Engineer: How does a small protein grip a surface that mixes exposed strand backbone, nonpolar patches and flexible charged side chains? That is the problem at this site on a Transposase IS200-like domain-containing protein from Lysinibacillus.

The target: MENLNEPIQVIYYIVFVTRYKRAIFADKEATDLVKSALSNTQEKGILQINSLDIGDCYINLVCNCEPSKSPNQIVSILKRASYQAILKKMPSLNSLWARNVILRTFPISSNELDDFLMTIKRRG

The starting 67-residue minibinder: DEEDEDDPEYRERRRRQQRESRRFHRRLRAIAESPGGSQEALNKYAKHRTFVFFADEGDFADEEEEE

This is the structural model for those sequences.
């Protein structure tokens, strides 16, 4: 039997920045919880995370997704999973992510990442 | 980026973002479901799209589709 039909997918480049640029992921346990939660959102042929770059205050990821899921749905899935996971370690945390999330269909350069990070307010 | 949920300007940007995302999604599905649909056609349509989302962690899952 041959697999003659490949699923059509879109590649998305997504950056999440922590609220107030808190250094949440400087803590390895927090990083591991969120990595595991994001991995668990994967669904073969539907949503796959291709790469995951986690800085102290951001996640920069690349994923493939079947067109049945919208960009809004993808962002929601990833935000909810990561927030629920981090609550296990930080139960008093009111929000994990800054409101602004960038998602696009072509790569985000390091300069563009830096520019986006500069738009997010630090905790005073 | 400390905008109030009740701020009319914030709510309008959020609604515009939802409309643009839904239009993009609808067209992606149309391309993927067409008899001539292909990865090449989808890539061409999806080329160089940027979205900036304005929402709290739970907002997107419960949002209603606009007309």
């Amino acid at each position: 039997m041959e697999n003659l039909n490949e699923p059509i997918q879109v590649i998305y480049y997504i950056v999440f920045v922590t609220r107030y640029k808190r250094a949440i992921f400087a803590d390895k346990e927090a990083t591991d919880l969120v990595k595991s939660a994001l991995s668990n959102t994967q669904e073969k042929g539907i949503l796959q995370i291709n790469s995951l770059d986690i800085g102290d205050c951001y996640i920069n990821l690349v994923c493939n997704c079947e067109p049945s899921k919208s960009p809004n749905q993808i962002v929601s899935i990833l935000k909810r999973a990561s927030y629920q996971a981090i609550l296990k370690k930080m139960p008093s945390l009111n929000s994990l992510w800054a409101r602004n999330v960038i998602l696009r269909t072509f790569p985000i350069s390091s300069n563009e990442l830096d520019d986006f990070l500069m738009t997010i307010k630090r905790r005073g | 980026d400390e905008e109030d949920e009740d701020d009319p300007e914030y709510r309008e940007r959020r609604r515009r973002q939802q409309r643009e995302s839904r239009r993009f999604h609808r067209r992606l599905r149309a391309i993927a479901e067409s008899p001539g649909g292909s990865q090449e056609a989808l890539n061409k349509y999806a080329k160089h799209r940027t979205f900036v989302f304005f929402a709290d962690e739970g907002d997107f899952a419960d949002e209603e589709e606009e007309e």

Analyst: The binder has to make up for the water it displaces, by pairing polar groups and covering nonpolar ones. All structures and binding changes here are computational predictions, not observations.

Engineer: The first candidate is Leu42→Arg, in the binder's second helix. How does it fare?

Analyst: Predicted affinity falls steeply. Leu42 rests against target Ile8 and Val10, whereas the arginine version cannot be placed reliably. That nonpolar patch probably accommodates a charge poorly. The starting design remains the parent sequence.

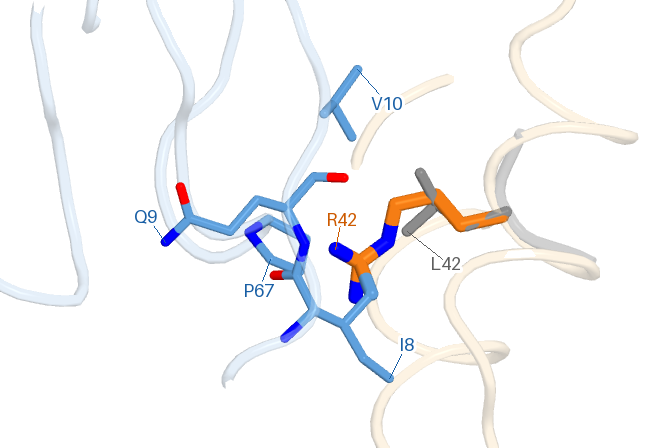
Leu42→Arg near target Ile8, Gln9, Val10 and Pro67, with the old side chain gray, the new one orange and target residues blue. In every panel, a dashed line is a polar contact in that particular model; the description keeps to bonds found in a majority of the models.

Engineer: What about Phe53→Val, in the binder's strand?

Analyst: Computed binding is about the same. Valine loses the ring's contacts with target Pro71 and Leu103, but still touches Asn72 and Val75 and keeps the backbone hydrogen bond to Val101. That pairing may matter more than side-chain bulk. Phe53 stays.

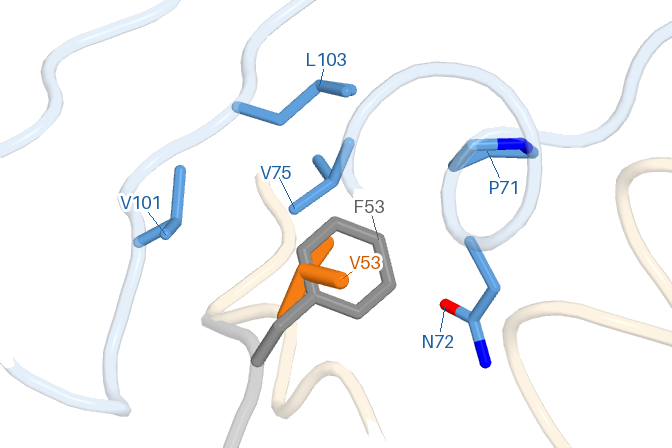
Phe53→Val beside target Pro71, Asn72, Val75, Val101 and Leu103.

Engineer: And Asp1→Glu, at the binder's N-terminus?

Analyst: Predicted affinity hardly moves. Either acid only grazes target Lys121, so the extra length seems to offer little. Asp1 stays.

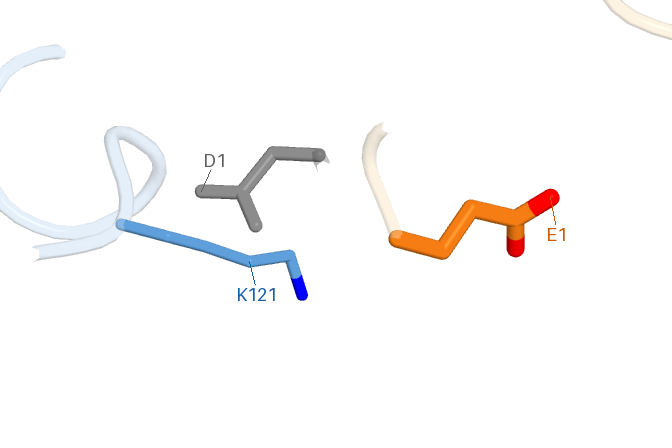
Asp1→Glu near target Lys121, with the old binder superimposed on the new pose.

Engineer: What does Thr50→Ser do in the strand?

Analyst: The modelled interface improves. Threonine touches target Ile102 and Arg104, while serine touches Arg104 and Phe106. A backbone hydrogen bond to target Thr105 now comes from binder Lys47 instead of His48. Dropping the methyl group may let this stretch settle more comfortably. Ser50 enters the parent sequence.

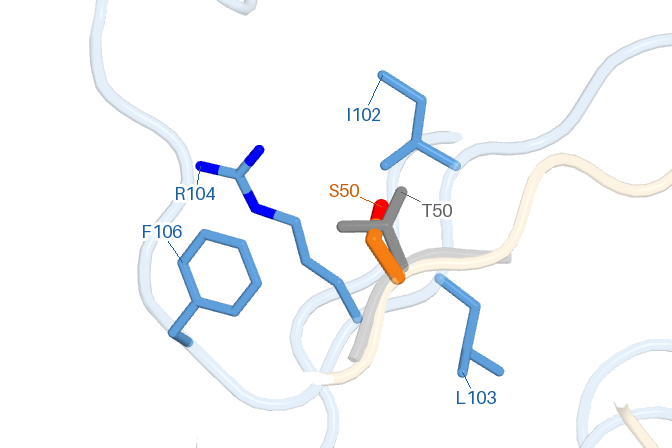
Thr50→Ser beside target Ile102, Leu103, Arg104 and Phe106.

Engineer: How about Gln39→Trp + His48→Val, in the second helix and the following loop?

Analyst: This candidate is predicted to bind far more weakly, and its placement is uncertain. In the parent sequence, Gln39 touches target Ile8 and hydrogen-bonds to the Gln9 backbone, while His48 leans on target Phe106. Bulky tryptophan may not fit where the amide does, but either mutation could be responsible. Neither is kept.

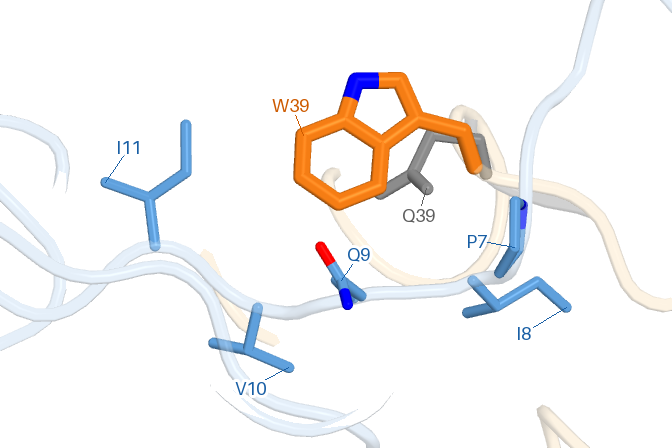
Gln39→Trp beside target Pro7, Ile8, Gln9, Val10 and Ile11.

Engineer: What happens to Phe53→Val now that Ser50 is present?

Analyst: Again, computed binding is essentially unchanged. The binder shifts, and valine loses target Pro71 but retains Asn72, Val75, Leu103 and the backbone bond to Val101. The aromatic ring appears dispensable, though replacing it brings no advantage, so it stays.

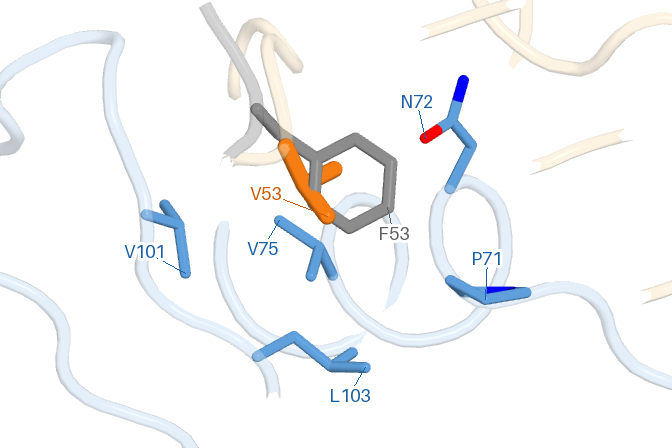
Phe53→Val among target Pro71, Asn72, Val75, Val101 and Leu103.

Engineer: Take Ala32→Glu + Ala55→Leu, in the first helix and just past the strand.

Analyst: Computed binding goes down. Glu32 keeps alanine's contact with target Pro67 but brings a negative charge close to target Glu66. Leu55 retains the backbone bond to target Arg99 and adds contacts with Lys79, Arg99 and Val101. Repulsion is a plausible cause, although the mutations are not separated. Both alanines stay.

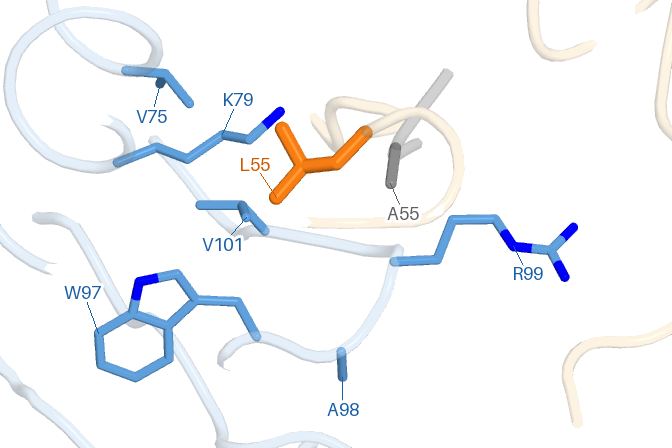
Ala55→Leu among target Val75, Lys79, Trp97, Ala98, Arg99 and Val101.

Engineer: And Ser21→Ile + Glu57→Asp, in the first and third helices?

Analyst: Predicted affinity rises. In this parent sequence Ser21 only brushes target Pro71 and Asn72, whereas isoleucine sits against Pro71. Neither acid at 57 holds a lasting contact, and binder Ser50 gains a hydrogen bond to target Arg104. Covering proline's nonpolar ring could help, but the credit belongs to the pair. Both are carried forward.

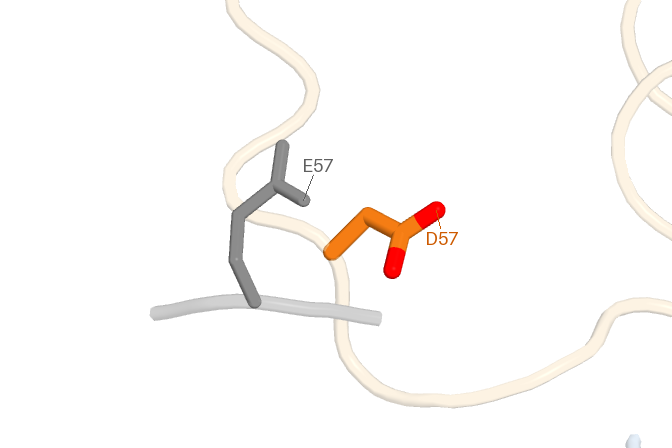
Glu57→Asp, with the old binder superimposed on the new pose and no target residue close enough to show.

Engineer: What if those helix and strand positions revert, with Ile21→Ser + Ser50→Thr?

Analyst: The modelled interface deteriorates sharply. Ser21 hydrogen-bonds to target Asn72 but gives up isoleucine's contact with Pro71. Thr50 regains target Ile102 while losing Phe106 and the hydrogen bond to Arg104. This supports keeping Ile21 and Ser50 together, without revealing each one's share.

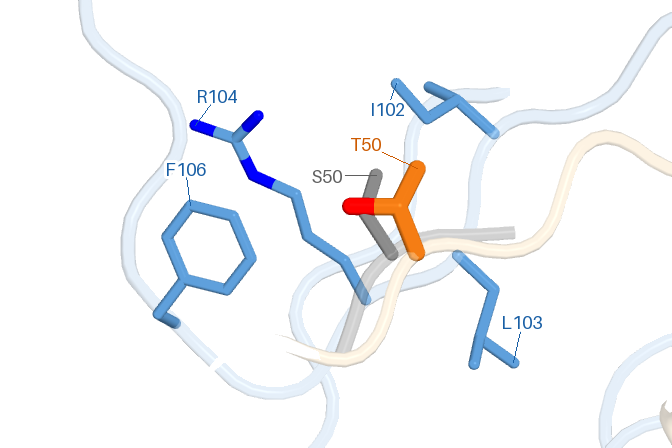
Ser50→Thr beside target Ile102, Leu103, Arg104 and Phe106.

Engineer: How does Arg14→Met fare, earlier in the first helix?

Analyst: It is predicted to bind more tightly. Neither side chain steadily touches the target, so local contacts do not explain it. Elsewhere, binder Glu2 gains contacts with target Lys121 and the Arg122 backbone, and binder Glu3 pairs with the backbone of target Thr119, while some packing around the binder's strand is lost. The effect may be indirect. Met14 joins the parent sequence.

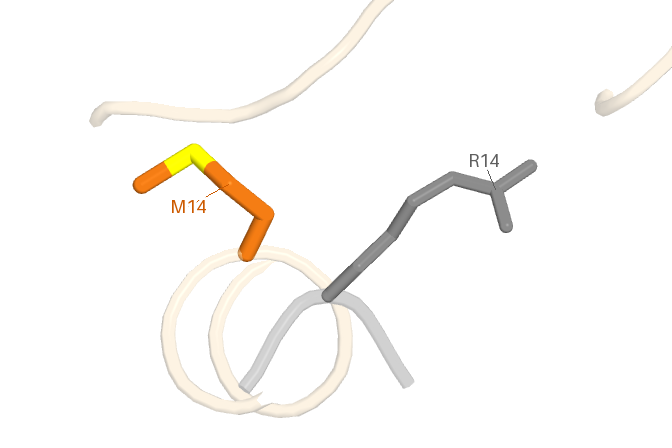
Arg14→Met, with no target residue near enough to show.

Engineer: What about Phe60→Glu, in the third helix?

Analyst: Predicted affinity holds about level. By now Phe60 only skims target Ser76, and glutamate finds no regular partner, so there seems little to lose. Phe60 stays.

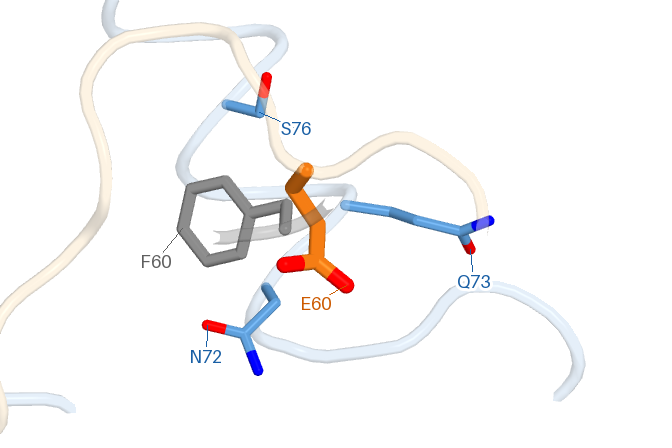
Phe60→Glu near target Asn72, Gln73 and Ser76.

Engineer: And Glu65→Asp, in the binder's acidic tail?

Analyst: There is no appreciable change in computed binding. The charge is conserved, and neither residue stays in contact with the target. The mutation is not kept.

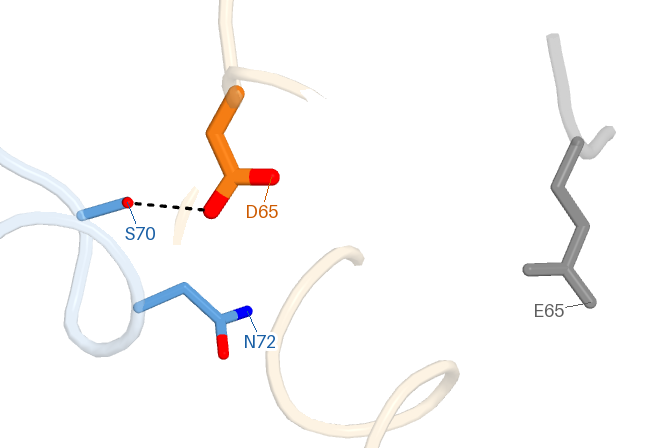
Glu65→Asp with target Ser70 and Asn72, the old binder overlaid on the new pose.

Engineer: What does His48→Gly do in the loop before the strand?

Analyst: The modelled interface is about as good as before. Histidine's contact with target Phe106 disappears, and glycine makes a backbone hydrogen bond to target Thr105, perhaps an even trade. His48 stays, though its ring looks nonessential.

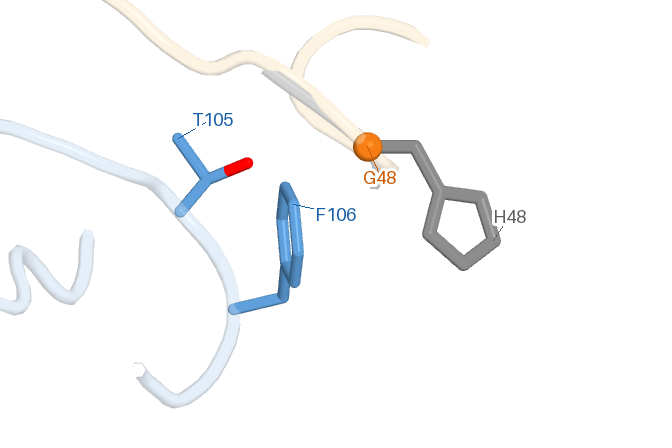
His48→Gly beside target Thr105 and Phe106.

Engineer: How about Gln17→Ser, in the first helix?

Analyst: Computed binding stays much the same. Neither polar side chain engages the target consistently, which probably explains the tolerance. Gln17 remains.

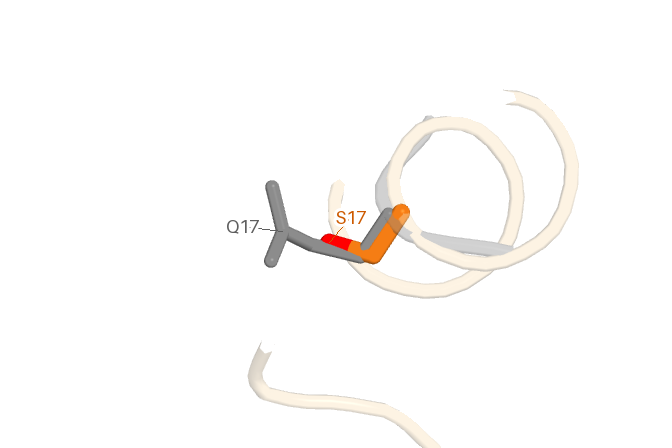
Gln17→Ser, with no target residue close enough to appear.

Engineer: And Ala55→Gln, just past the strand?

Analyst: It is predicted to bind about as tightly as the parent sequence. Glutamine keeps the backbone hydrogen bonds to target Lys79 and Arg99, adds one to Asn72 and touches Val75. Meanwhile, the binder's N-terminus loses its bonds to target Thr119 and Arg122, possibly offsetting the gain. Ala55 stays.

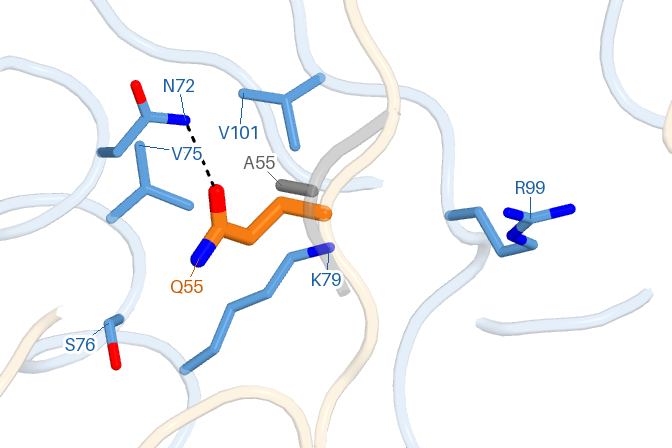
Ala55→Gln among target Asn72, Val75, Ser76, Lys79, Arg99 and Val101.

Engineer: What comes of Gln39→Arg + Phe53→Leu, in the second helix and the strand?

Analyst: Predicted affinity falls. Arg39 trades glutamine's hydrogen bond to the target Gln9 backbone for one to the Pro7 backbone and a salt bridge with Glu6. Leu53 stays paired with target Val101, but its side chain touches Asn72 and Val75 instead of Val101 and Leu103. The earlier tolerance of valine at 53 casts suspicion on Arg39, without isolating it. Neither is kept.

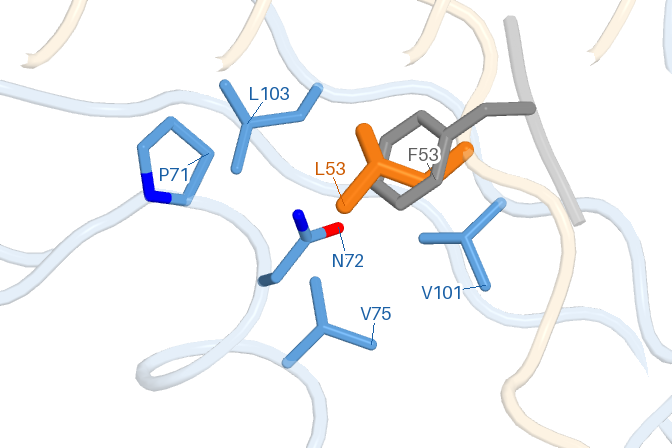
Phe53→Leu beside target Pro71, Asn72, Val75, Val101 and Leu103.

Engineer: What about Phe54→Gln, at the strand's end?

Analyst: Computed binding barely changes. Phenylalanine lies against target Arg99 and Asn100, while glutamine still touches Arg99 and hydrogen-bonds to Asn100. These polar neighbours seem to accept a ring or an amide. Phe54 stays.

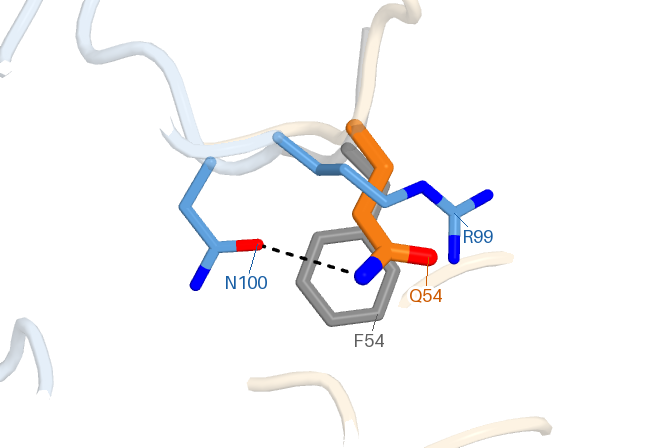
Phe54→Gln beside target Arg99 and Asn100.

Engineer: And Phe51→Glu + Val52→Leu, in the middle of the strand?

Analyst: Computed binding goes down a long way. The binder shifts, and Glu51 loses the backbone pairing with target Leu103, only brushing Phe106. Leu52 gives up valine's contact with target Phe116 and merely grazes Leu103 and Arg104. Both replacements generally favor strands less than the originals, which may loosen the pairing, but their effects cannot be separated. Neither is kept.

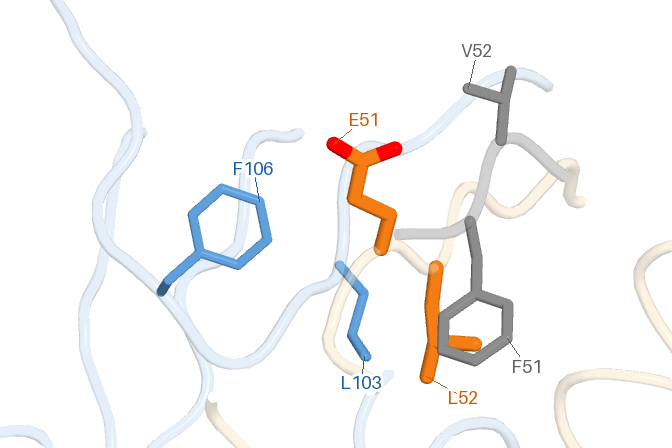
Phe51→Glu + Val52→Leu near target Leu103 and Phe106, with the old binder superimposed on the new pose.

Engineer: Which design comes out best overall?

Analyst: The one carrying Arg14→Met + Ser21→Ile + Thr50→Ser + Glu57→Asp. It is predicted to bind far more tightly than the start, and its interface is modelled with confidence.

Its sequence: DEEDEDDPEYRERMRRQQREIRRFHRRLRAIAESPGGSQEALNKYAKHRSFVFFADDGDFADEEEEE

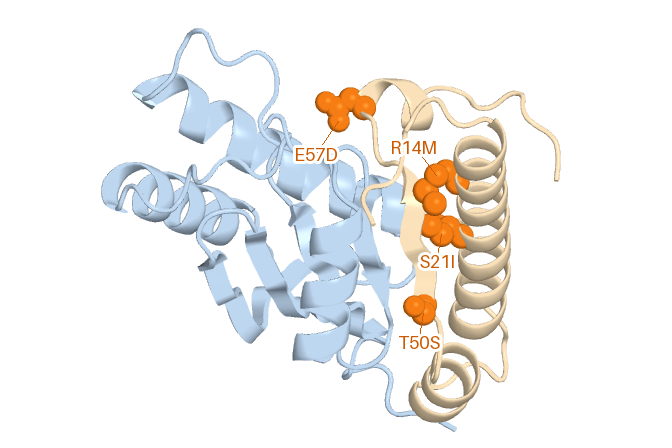
The final complex, with the target pale blue, the binder pale orange and side chains that differ from the start as orange spheres.

Engineer: So what does this target want from a binder?

Analyst: The predictions favor a strand whose backbone, at binder positions 49, 51, 53 and 55, pairs with target Thr105, Leu103, Val101 and Arg99. They prefer small, polar serine at 50, beside target Arg104, and strand-friendly Phe51 and Val52 together. Position 53 accepts phenylalanine or valine, and 48, 54 and 55 allow some variety.

On the helices, the favored design covers target Ile8, Val10, Tyr12, Pro67 and Pro71 with nonpolar Ile21, Phe24, Leu28, Ala32 and Leu42. Binder His25 hydrogen-bonds to the target backbone from Pro67 to Ser70, and Gln39 to that of Gln9, though Phe24, His25 and Leu28 are never varied. Met14 is favored for reasons that remain unclear.

The predictions argue most directly against arginine at 42. From paired mutations, they also caution against an acid at 32 near target Glu66, tryptophan or arginine at 39, and Glu51 with Leu52. An added contact is worth judging by what the rest of the interface gives up for it.